# Stepwise mutation of a nanobody against YtxJ

The target was the bacillithiol system redox-active protein YtxJ, from Bacillales.

Target sequence: MVMSKIETEEQFNELLKEDTFLLFKHSVTCPVSAEAFEQYERYILENEQLKTAYLAVQEARPLSNYVAETFDVKHQSPQAILFKSGKPAWNESHWRITYDSLSKAITE

Starting nanobody, numbered sequentially along the chain: QVQLVESGGGLAKPGGSLRLSCVATGTITSILYMGWYRQAPGKDRELVAEISSEGITKYADSVKGRFTISRDDAKNAVYLQMSDLKSEDTAVYYCNILQPLRPDDEDNYGLYWGQGTRVTVSS

Co-folded model of the target and the binder:
């Protein structure tokens, strides 16, 4: 599945309207982020109904900062942030982003 | 290049104590997190404890109140004091660290693991 890459606040705010939305902040040059991204990719391929998008921190720094400041979620990269009803409900970072941690956050 | 060496594992009886040590050597930038994980036979590797550069700790529920993590930044070392050991604590214990690949790098990190030290708790 080709996952959505976003770069703008407008794109993010449209996705935020969903009941459940998973954002992935990816550092495209970071090996830790590459491993976490593989975990994320595996999860979304097996959970195709999930609304999700990723941003590349190096390419969309203003969007990355906007999310952190607007929702008071300290920036990390890589970072996964789960939004429910337009509010942050869970986040995790670095090697702790795994198929299992994503599954627990989304299903529980 | 970073190398992590664990020590302090071994055989213990239920109710006993062990202290694990892990020292990071090589190219050390600024260690953001240090942690201990364990893997029992036939199980996935699981978090035991982690500690941030600011001293913020996190523990698995199964070890809270029994295990204490600490770090010594002058030695680039992390320790796990294990008390009131149970048979369920039998596993290979691994330390890890997360640090920037270069000084002041905000976007790129390396995660490094030790080779593990065995802990066996049996009556």
């Amino acid at each position: 599945m080709v996952m959505s890459k976003i770069e703008t606040e407008e794109q993010f705010n449209e996705l935020l309207k969903e009941d459940t939305f998973l954002l992935f902040k990816h550092s495209v040059t970071c090996p830790v982020s590459a491993e976490a991204f593989e975990q994320y990719e595996r999860y979304i391929l097996e959970n195709e109904q999930l609304k999700t998008a990723y941003l590349a921190v190096q390419e969309a720094r203003p969007l990355s900062n906007y999310v952190a400041e607007t929702f008071d979620v300290k920036h990390q990269s890589p970072q996964a942030i789960l939004f429910k009803s337009g509010k942050p409900a869970w986040n995790e970072s670095h090697w702790r982003i795994t198929y299992d941690s994503l599954s627990k956050a989304i299903t529980e | 290049q970073v190398q992590l060496v664990e020590s302090g594992g071994g055989l213990a009886k239920p109710g006993g104590s062990l202290r694990l040590s892990c020292v990071a050597t090589g190219t050390i930038t600024s260690i953001l997190y240090m942690g201990w994980y364990r893997q029992a036979p036939g199980k996935d590797r699981e978090l035991v404890a982690e500690i941030s550069s600011e001293g913020i700790t996190k523990y698995a529920d199964s070890v809270k109140g029994r295990f204490t993590i600490s770090r010594d930044d002058a030695k680039n070392a992390v320790y796990l004091q294990m008390s009131d050991l149970k048979s369920e604590d039998t596993a290979v214990y691994y330390c890890n660290i997360l640090q920037p690949l270069r000084p002041d790098d905000e976007d790129n990190y390396g995660l490094y693991w030790g080779q593990g030290t065995r802990v066996t708790v049996s009556s």

All structures and binding outcomes described here were computed, not measured.

## 1. N108D

The first step changed N108, in the nanobody's CDR3, to aspartate. The asparagine had rested against T29 and C30 in a target loop, hydrogen-bonding to T29 and to the backbone of C30.

By the model, the variant was less likely to bind than the starting design, which remained the current lead. It could not be placed reliably on the target. Aspartate has nearly the shape of asparagine, but it is charged and its side chain cannot donate a hydrogen bond, so the loop may have required a neutral donor.

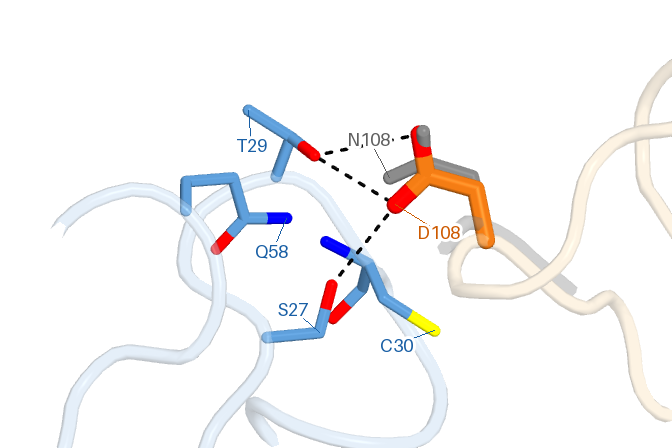
N108D beside target residues S27, T29, C30 and Q58, with the old side chain in gray, the new one in orange and the target's residues in blue. Here and below, any dashes link polar atoms that lie close in one sampled model; only those that persist from model to model count as bonds in the text.

## 2. L111P

L111, also in CDR3, lay against the target's W95 and was replaced with proline.

The mutation lowered the predicted likelihood of binding and was discarded. No dependable arrangement of the complex emerged. Proline restricts the backbone and lacks an amide hydrogen, so it may have distorted CDR3 while also covering less of the tryptophan.

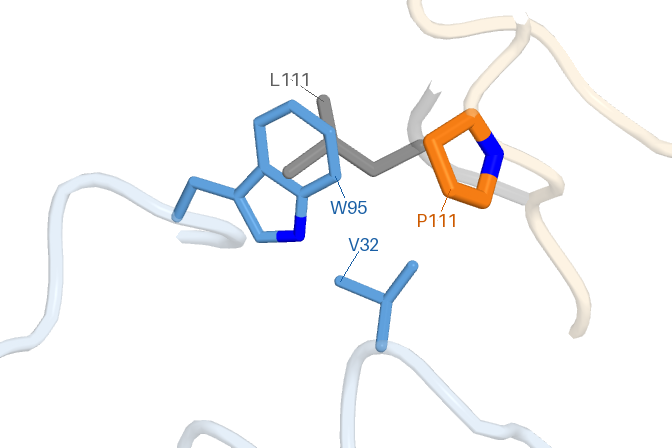
L111P with target residues V32 and W95.

## 3. Y33N and D107N

This step combined Y33N in CDR1 with D107N in CDR3. Y33 had leaned on the target's W95. D107 had formed a salt bridge with R61, in a target helix, and a backbone hydrogen bond to the target's S27.

The model judged the double mutant far less likely to bind, and neither mutation was kept. Its position on the target was uncertain. Losing an aromatic ring or a negative charge could each have been costly, but their effects could not be separated.

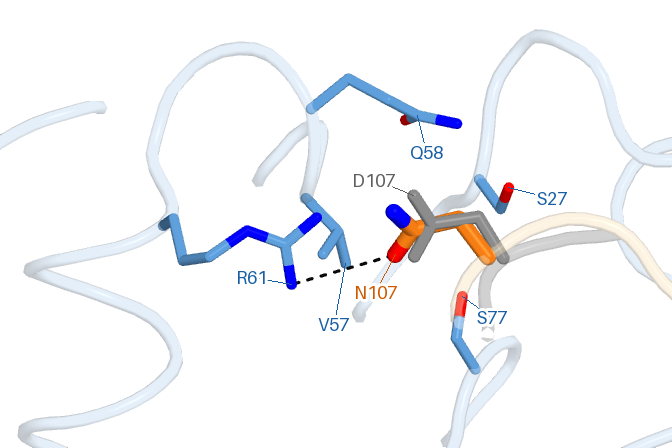
D107N with target residues S27, V57, Q58, R61 and S77.

## 4. N108W

Tryptophan was substituted for N108, the nanobody's hydrogen-bonding partner for target residues T29 and C30.

Binding became much less likely by the model, and the current lead stood. The variant had no well-defined binding geometry. A large, rigid indole probably could neither fit where the small amide had sat nor reproduce its hydrogen bonds.

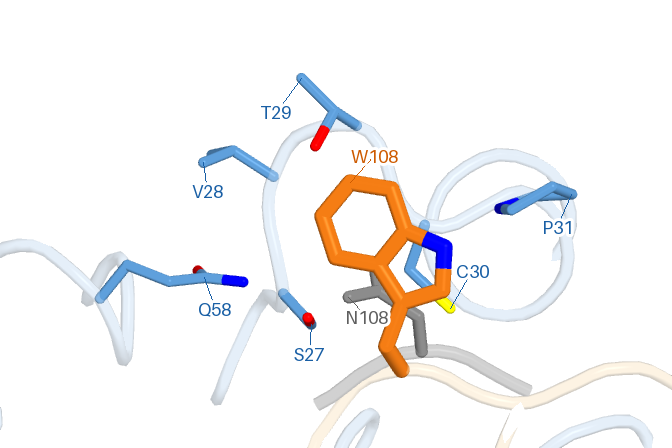
N108W with target residues S27, V28, T29, C30, P31 and Q58.

## 5. D107T

The nanobody's D107, which paired with the target's R61 and made a backbone hydrogen bond to S27, was changed to threonine.

This design was predicted to be far less likely to bind and was set aside. The model could not settle on a placement for it. Threonine is polar but uncharged, so loss of the salt bridge was a plausible cause, consistent with step 3. Its branched side chain may also have disturbed the loop.

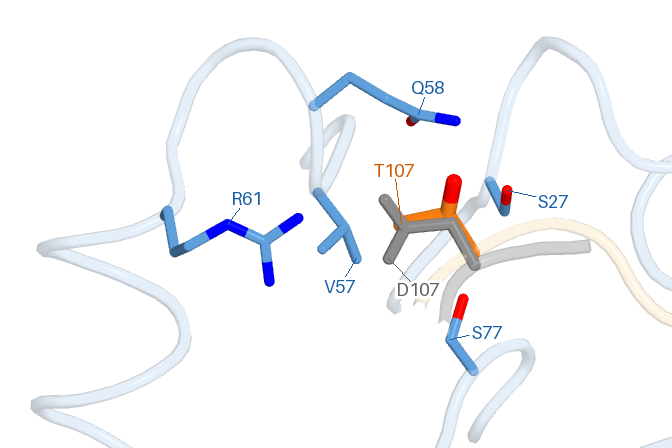
D107T with target residues S27, V57, Q58, R61 and S77.

## 6. Y109F

Y109 in CDR3 sat against the target's H94. Mutation to phenylalanine removed only its hydroxyl group.

By the model, the variant was about as likely to bind as the current lead, which was retained. F109 still met H94 and also touched the target's C30 and V32. Elsewhere, the nanobody's Y33 gained contact with the target's H94, and its E50 with R96. These additions brought no clear benefit, and the hydroxyl appeared dispensable as long as the ring remained.

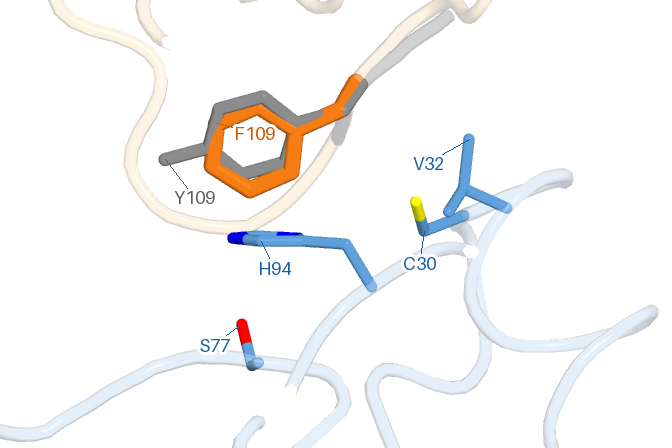
Y109F with target residues C30, V32, S77 and H94.

## 7. N108G

Glycine was introduced at nanobody position 108, deleting the side chain that had engaged the target's T29 and C30.

The model rated this variant less likely to bind, and it was not pursued. Its docking was unresolved. Because glycine adds neither bulk nor charge, the result suggested that asparagine contributed something of its own, probably hydrogen bonds and a close fit, although extra loop flexibility may also have mattered.

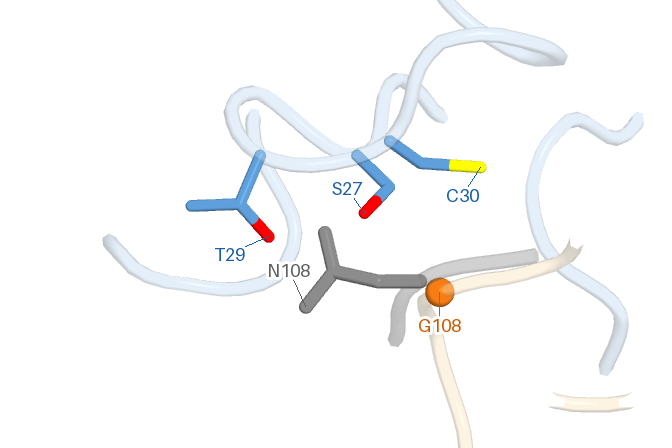
N108G with target residues S27, T29 and C30.

## 8. L98F

L98 in CDR3 touched a patch formed by the target's helical V32 and its loop residues H94 and W95. It was mutated to phenylalanine.

The resulting design was more likely to bind, by the model, and became the current lead. F98 touched the same residues, while the nanobody's framework residue Y37 lost its nonpolar contact with W95. A broad, flat ring probably filled this largely aromatic patch better than leucine had.

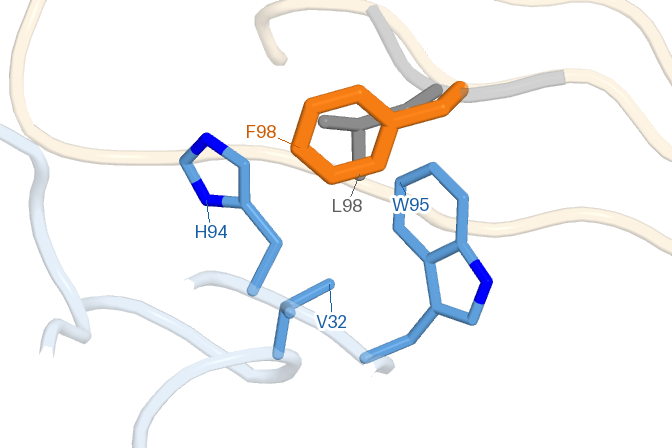
L98F with target residues V32, H94 and W95.

## 9. L111Y

In the design carrying F98, the nanobody's L111, which adjoined the target's W95, was exchanged for tyrosine.

The predicted chance of binding fell, so the current lead kept its leucine. Y111 remained against W95, and the nanobody's E106 gained a backbone hydrogen bond to the target's S77, but Y37 lost its hydrogen bond to W95. In this setting, the larger ring may have disturbed a useful interaction without adequately replacing it.

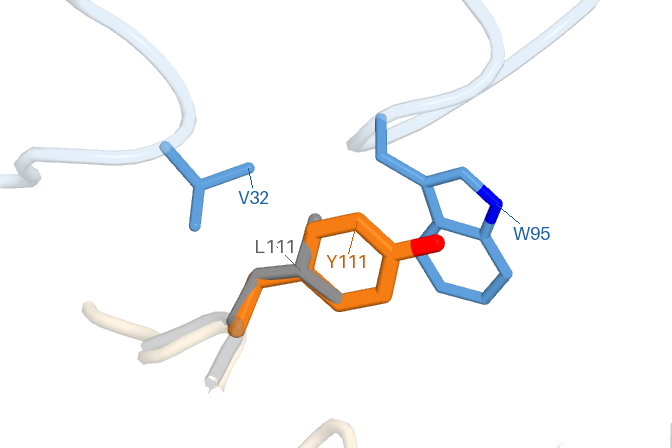
L111Y with target residues V32 and W95.

## 10. P100M and L111Y

This step paired P100M with L111Y, both in CDR3. P100 had made no persistent contact with the target, whereas L111 lay against its W95.

Together, the mutations made binding more likely by the model, and both entered the current lead. M100 likewise had no lasting target contact, but Y111 now hydrogen-bonded to W95 as well as resting on it. The nanobody's D107 also gained hydrogen bonds to the target's H75 and S77.

The comparison with step 9 showed that P100M helped when Y111 was present. Removing the proline may have freed CDR3 to seat its other side chains better. P100M was not tested alone, so whether tyrosine added to the benefit remained unknown.

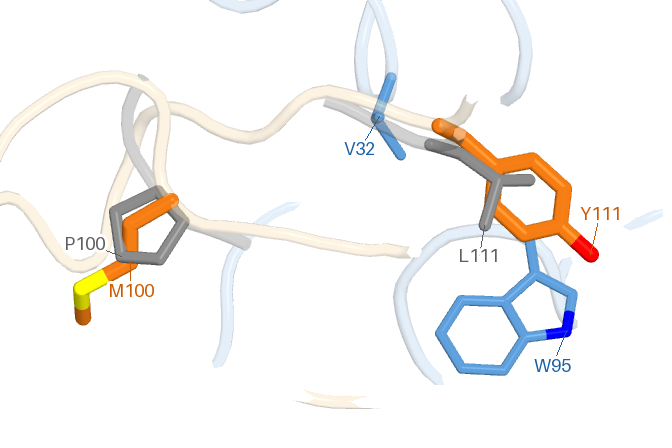
L111Y and P100M with target residues V32 and W95.

## 11. G110I

G110 in CDR3, which only grazed the target's V32, was replaced with isoleucine.

The model found the variant much less likely to bind, and glycine was retained. I110 came into no closer contact with V32, and the nanobody's L101 lost its hold on the target's P31. Glycine permits backbone angles that are unfavorable for branched residues, so the mutation may have reshaped the loop.

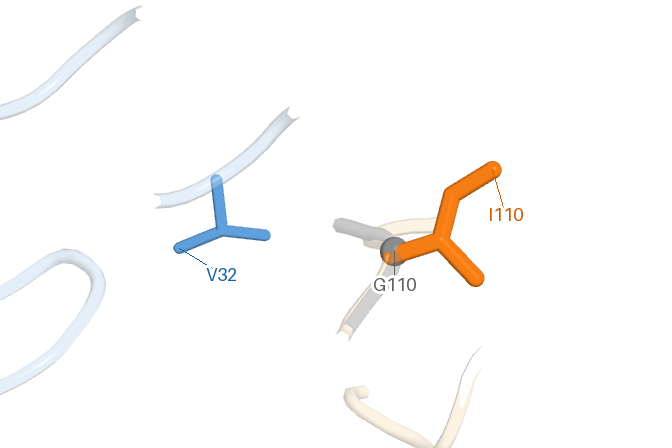
G110I with target residue V32.

## 12. N108H

Histidine was tried in place of the nanobody's N108, which still hydrogen-bonded to the target's T29 and C30 backbone.

Relative to the current lead, binding was less likely by the model, and the mutation was dropped. H108 touched both residues and preserved the hydrogen bond to T29, but lost the one to C30. With the aspartate, tryptophan and glycine results, this suggested that the site needed the particular size and bonding geometry of a small neutral amide.

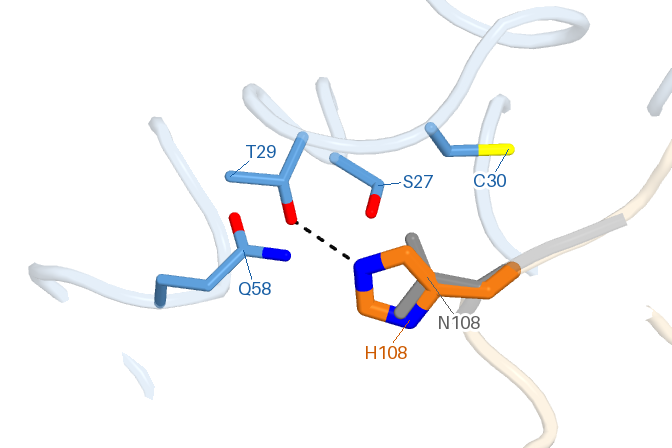
N108H with target residues S27, T29, C30 and Q58.

## 13. E106V

E106 in CDR3 made only marginal contact with the target loop residues H75 and S77. It was changed to valine.

The change raised the modelled likelihood of binding and was carried into the current lead. V106 merely brushed S77, so the contacts did not explain the gain. Valine may have steadied the loop or removed an unhelpful charge from an acidic stretch of CDR3.

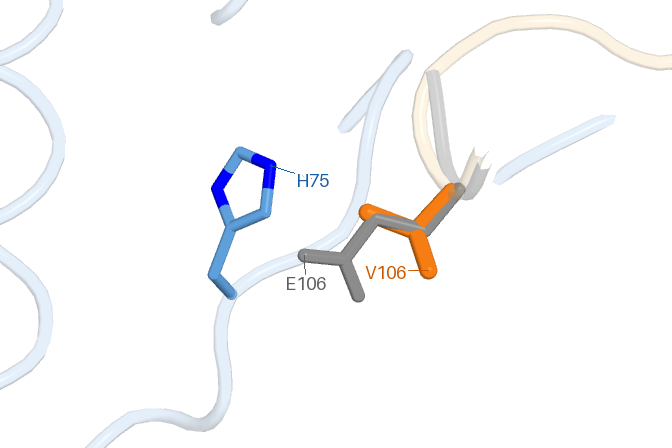
E106V with target residue H75.

## 14. D107N and Y109P

The CDR3 mutations D107N and Y109P were made together. By now, D107 touched the target's V57 and hydrogen-bonded to H75 and S77, in addition to its links with R61 and S27. Y109 lay against the target's C30, V32 and H94.

The pair left the nanobody far less likely to bind, by the model, and was rejected. No trustworthy complex was obtained. Neutralizing the aspartate, removing the ring and constraining the backbone were all possible causes, and the loss could not be assigned to either mutation.

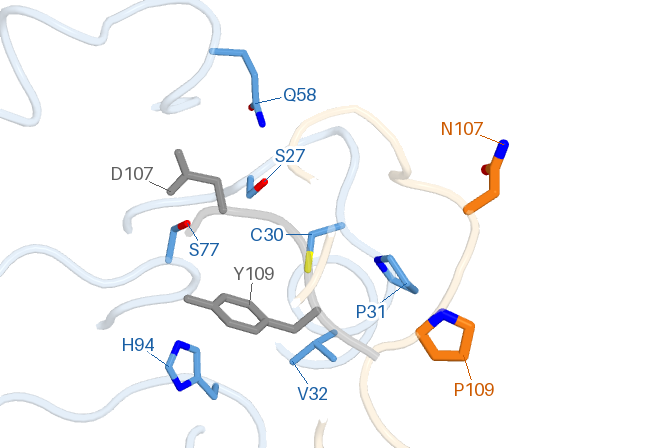
D107N and Y109P, with the variant laid onto the earlier design's pose, beside target residues S27, C30, P31, V32, Q58, S77 and H94.

## 15. L101G

L101 in CDR3, which rested on P31 in a target helix, was reduced to glycine.

The predicted likelihood of binding dropped sharply, leaving the current lead unchanged. G101 made no sustained target contact. The nanobody's N108 also lost its contact and hydrogen bond with T29, along with its hydrogen bond to the C30 backbone. The leucine therefore seemed both to cover P31 and to brace the part of CDR3 that presented N108.

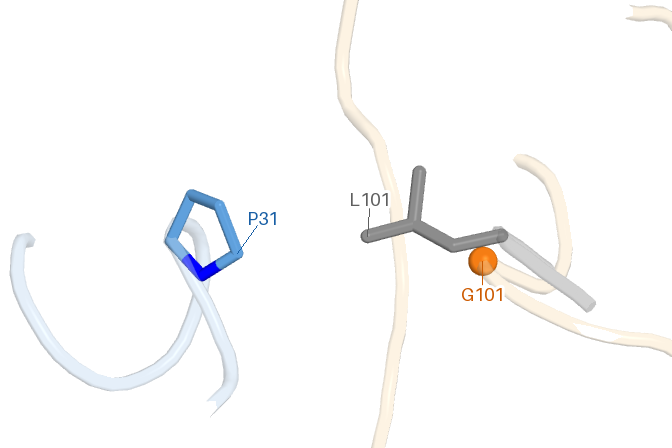
L101G with target residue P31.

## 16. E50T and Y109I

E50T in CDR2 was combined with Y109I in CDR3. E50 had formed a salt bridge with the target's R96, and Y109 had covered the target's C30, V32 and H94.

According to the model, this variant was much less likely to bind, and neither mutation was adopted. Its orientation on the target could not be established. Threonine cannot form the salt bridge and isoleucine lacks a flat ring, but neither substitution was tested alone.

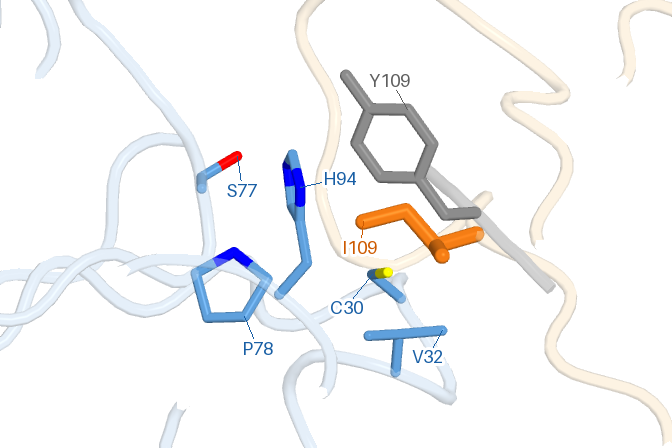
Y109I, with the variant laid onto the earlier design's pose, beside target residues C30, V32, S77, P78 and H94.

## The final design and what the target favored

The best design came from step 13 and carried L98F, P100M, E106V and L111Y, all in CDR3. By the model, it was far more likely to bind than the starting nanobody, and its interface was predicted with confidence.

Final sequence: QVQLVESGGGLAKPGGSLRLSCVATGTITSILYMGWYRQAPGKDRELVAEISSEGITKYADSVKGRFTISRDDAKNAVYLQMSDLKSEDTAVYYCNIFQMLRPDDVDNYGYYWGQGTRVTVSS

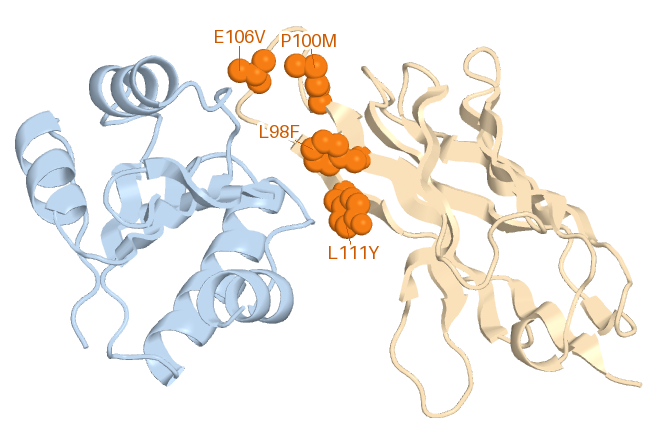
The final complex, with the target in pale blue, the nanobody in pale orange and the side chains that differ from the start as orange spheres.

The predictions favored aromatic side chains around the target's V32, H94 and W95. Phenylalanine was preferred to leucine at nanobody position 98, and either tyrosine or phenylalanine served at 109. Y33 and Y111 also lay against W95, although tyrosine at 111 was favored only in combination with M100. Nearby, the target's P31 called for a hydrophobic partner such as L101.

The polar sites appeared more exacting. The predictions favored asparagine at nanobody position 108 for the target's T29 and C30, and aspartate at 107 for R61, H75 and S77. The nanobody's E50 supplied an acidic partner for the target's R96, though its importance, like that of Y33, was not isolated. Positions with little direct contact also mattered, with methionine preferred at 100, valine at 106 and glycine at 110.

The predictions argued against removing the charge at 107, replacing the amide at 108, stripping the side chain from 101, adding branched bulk at 110 or placing proline at 111.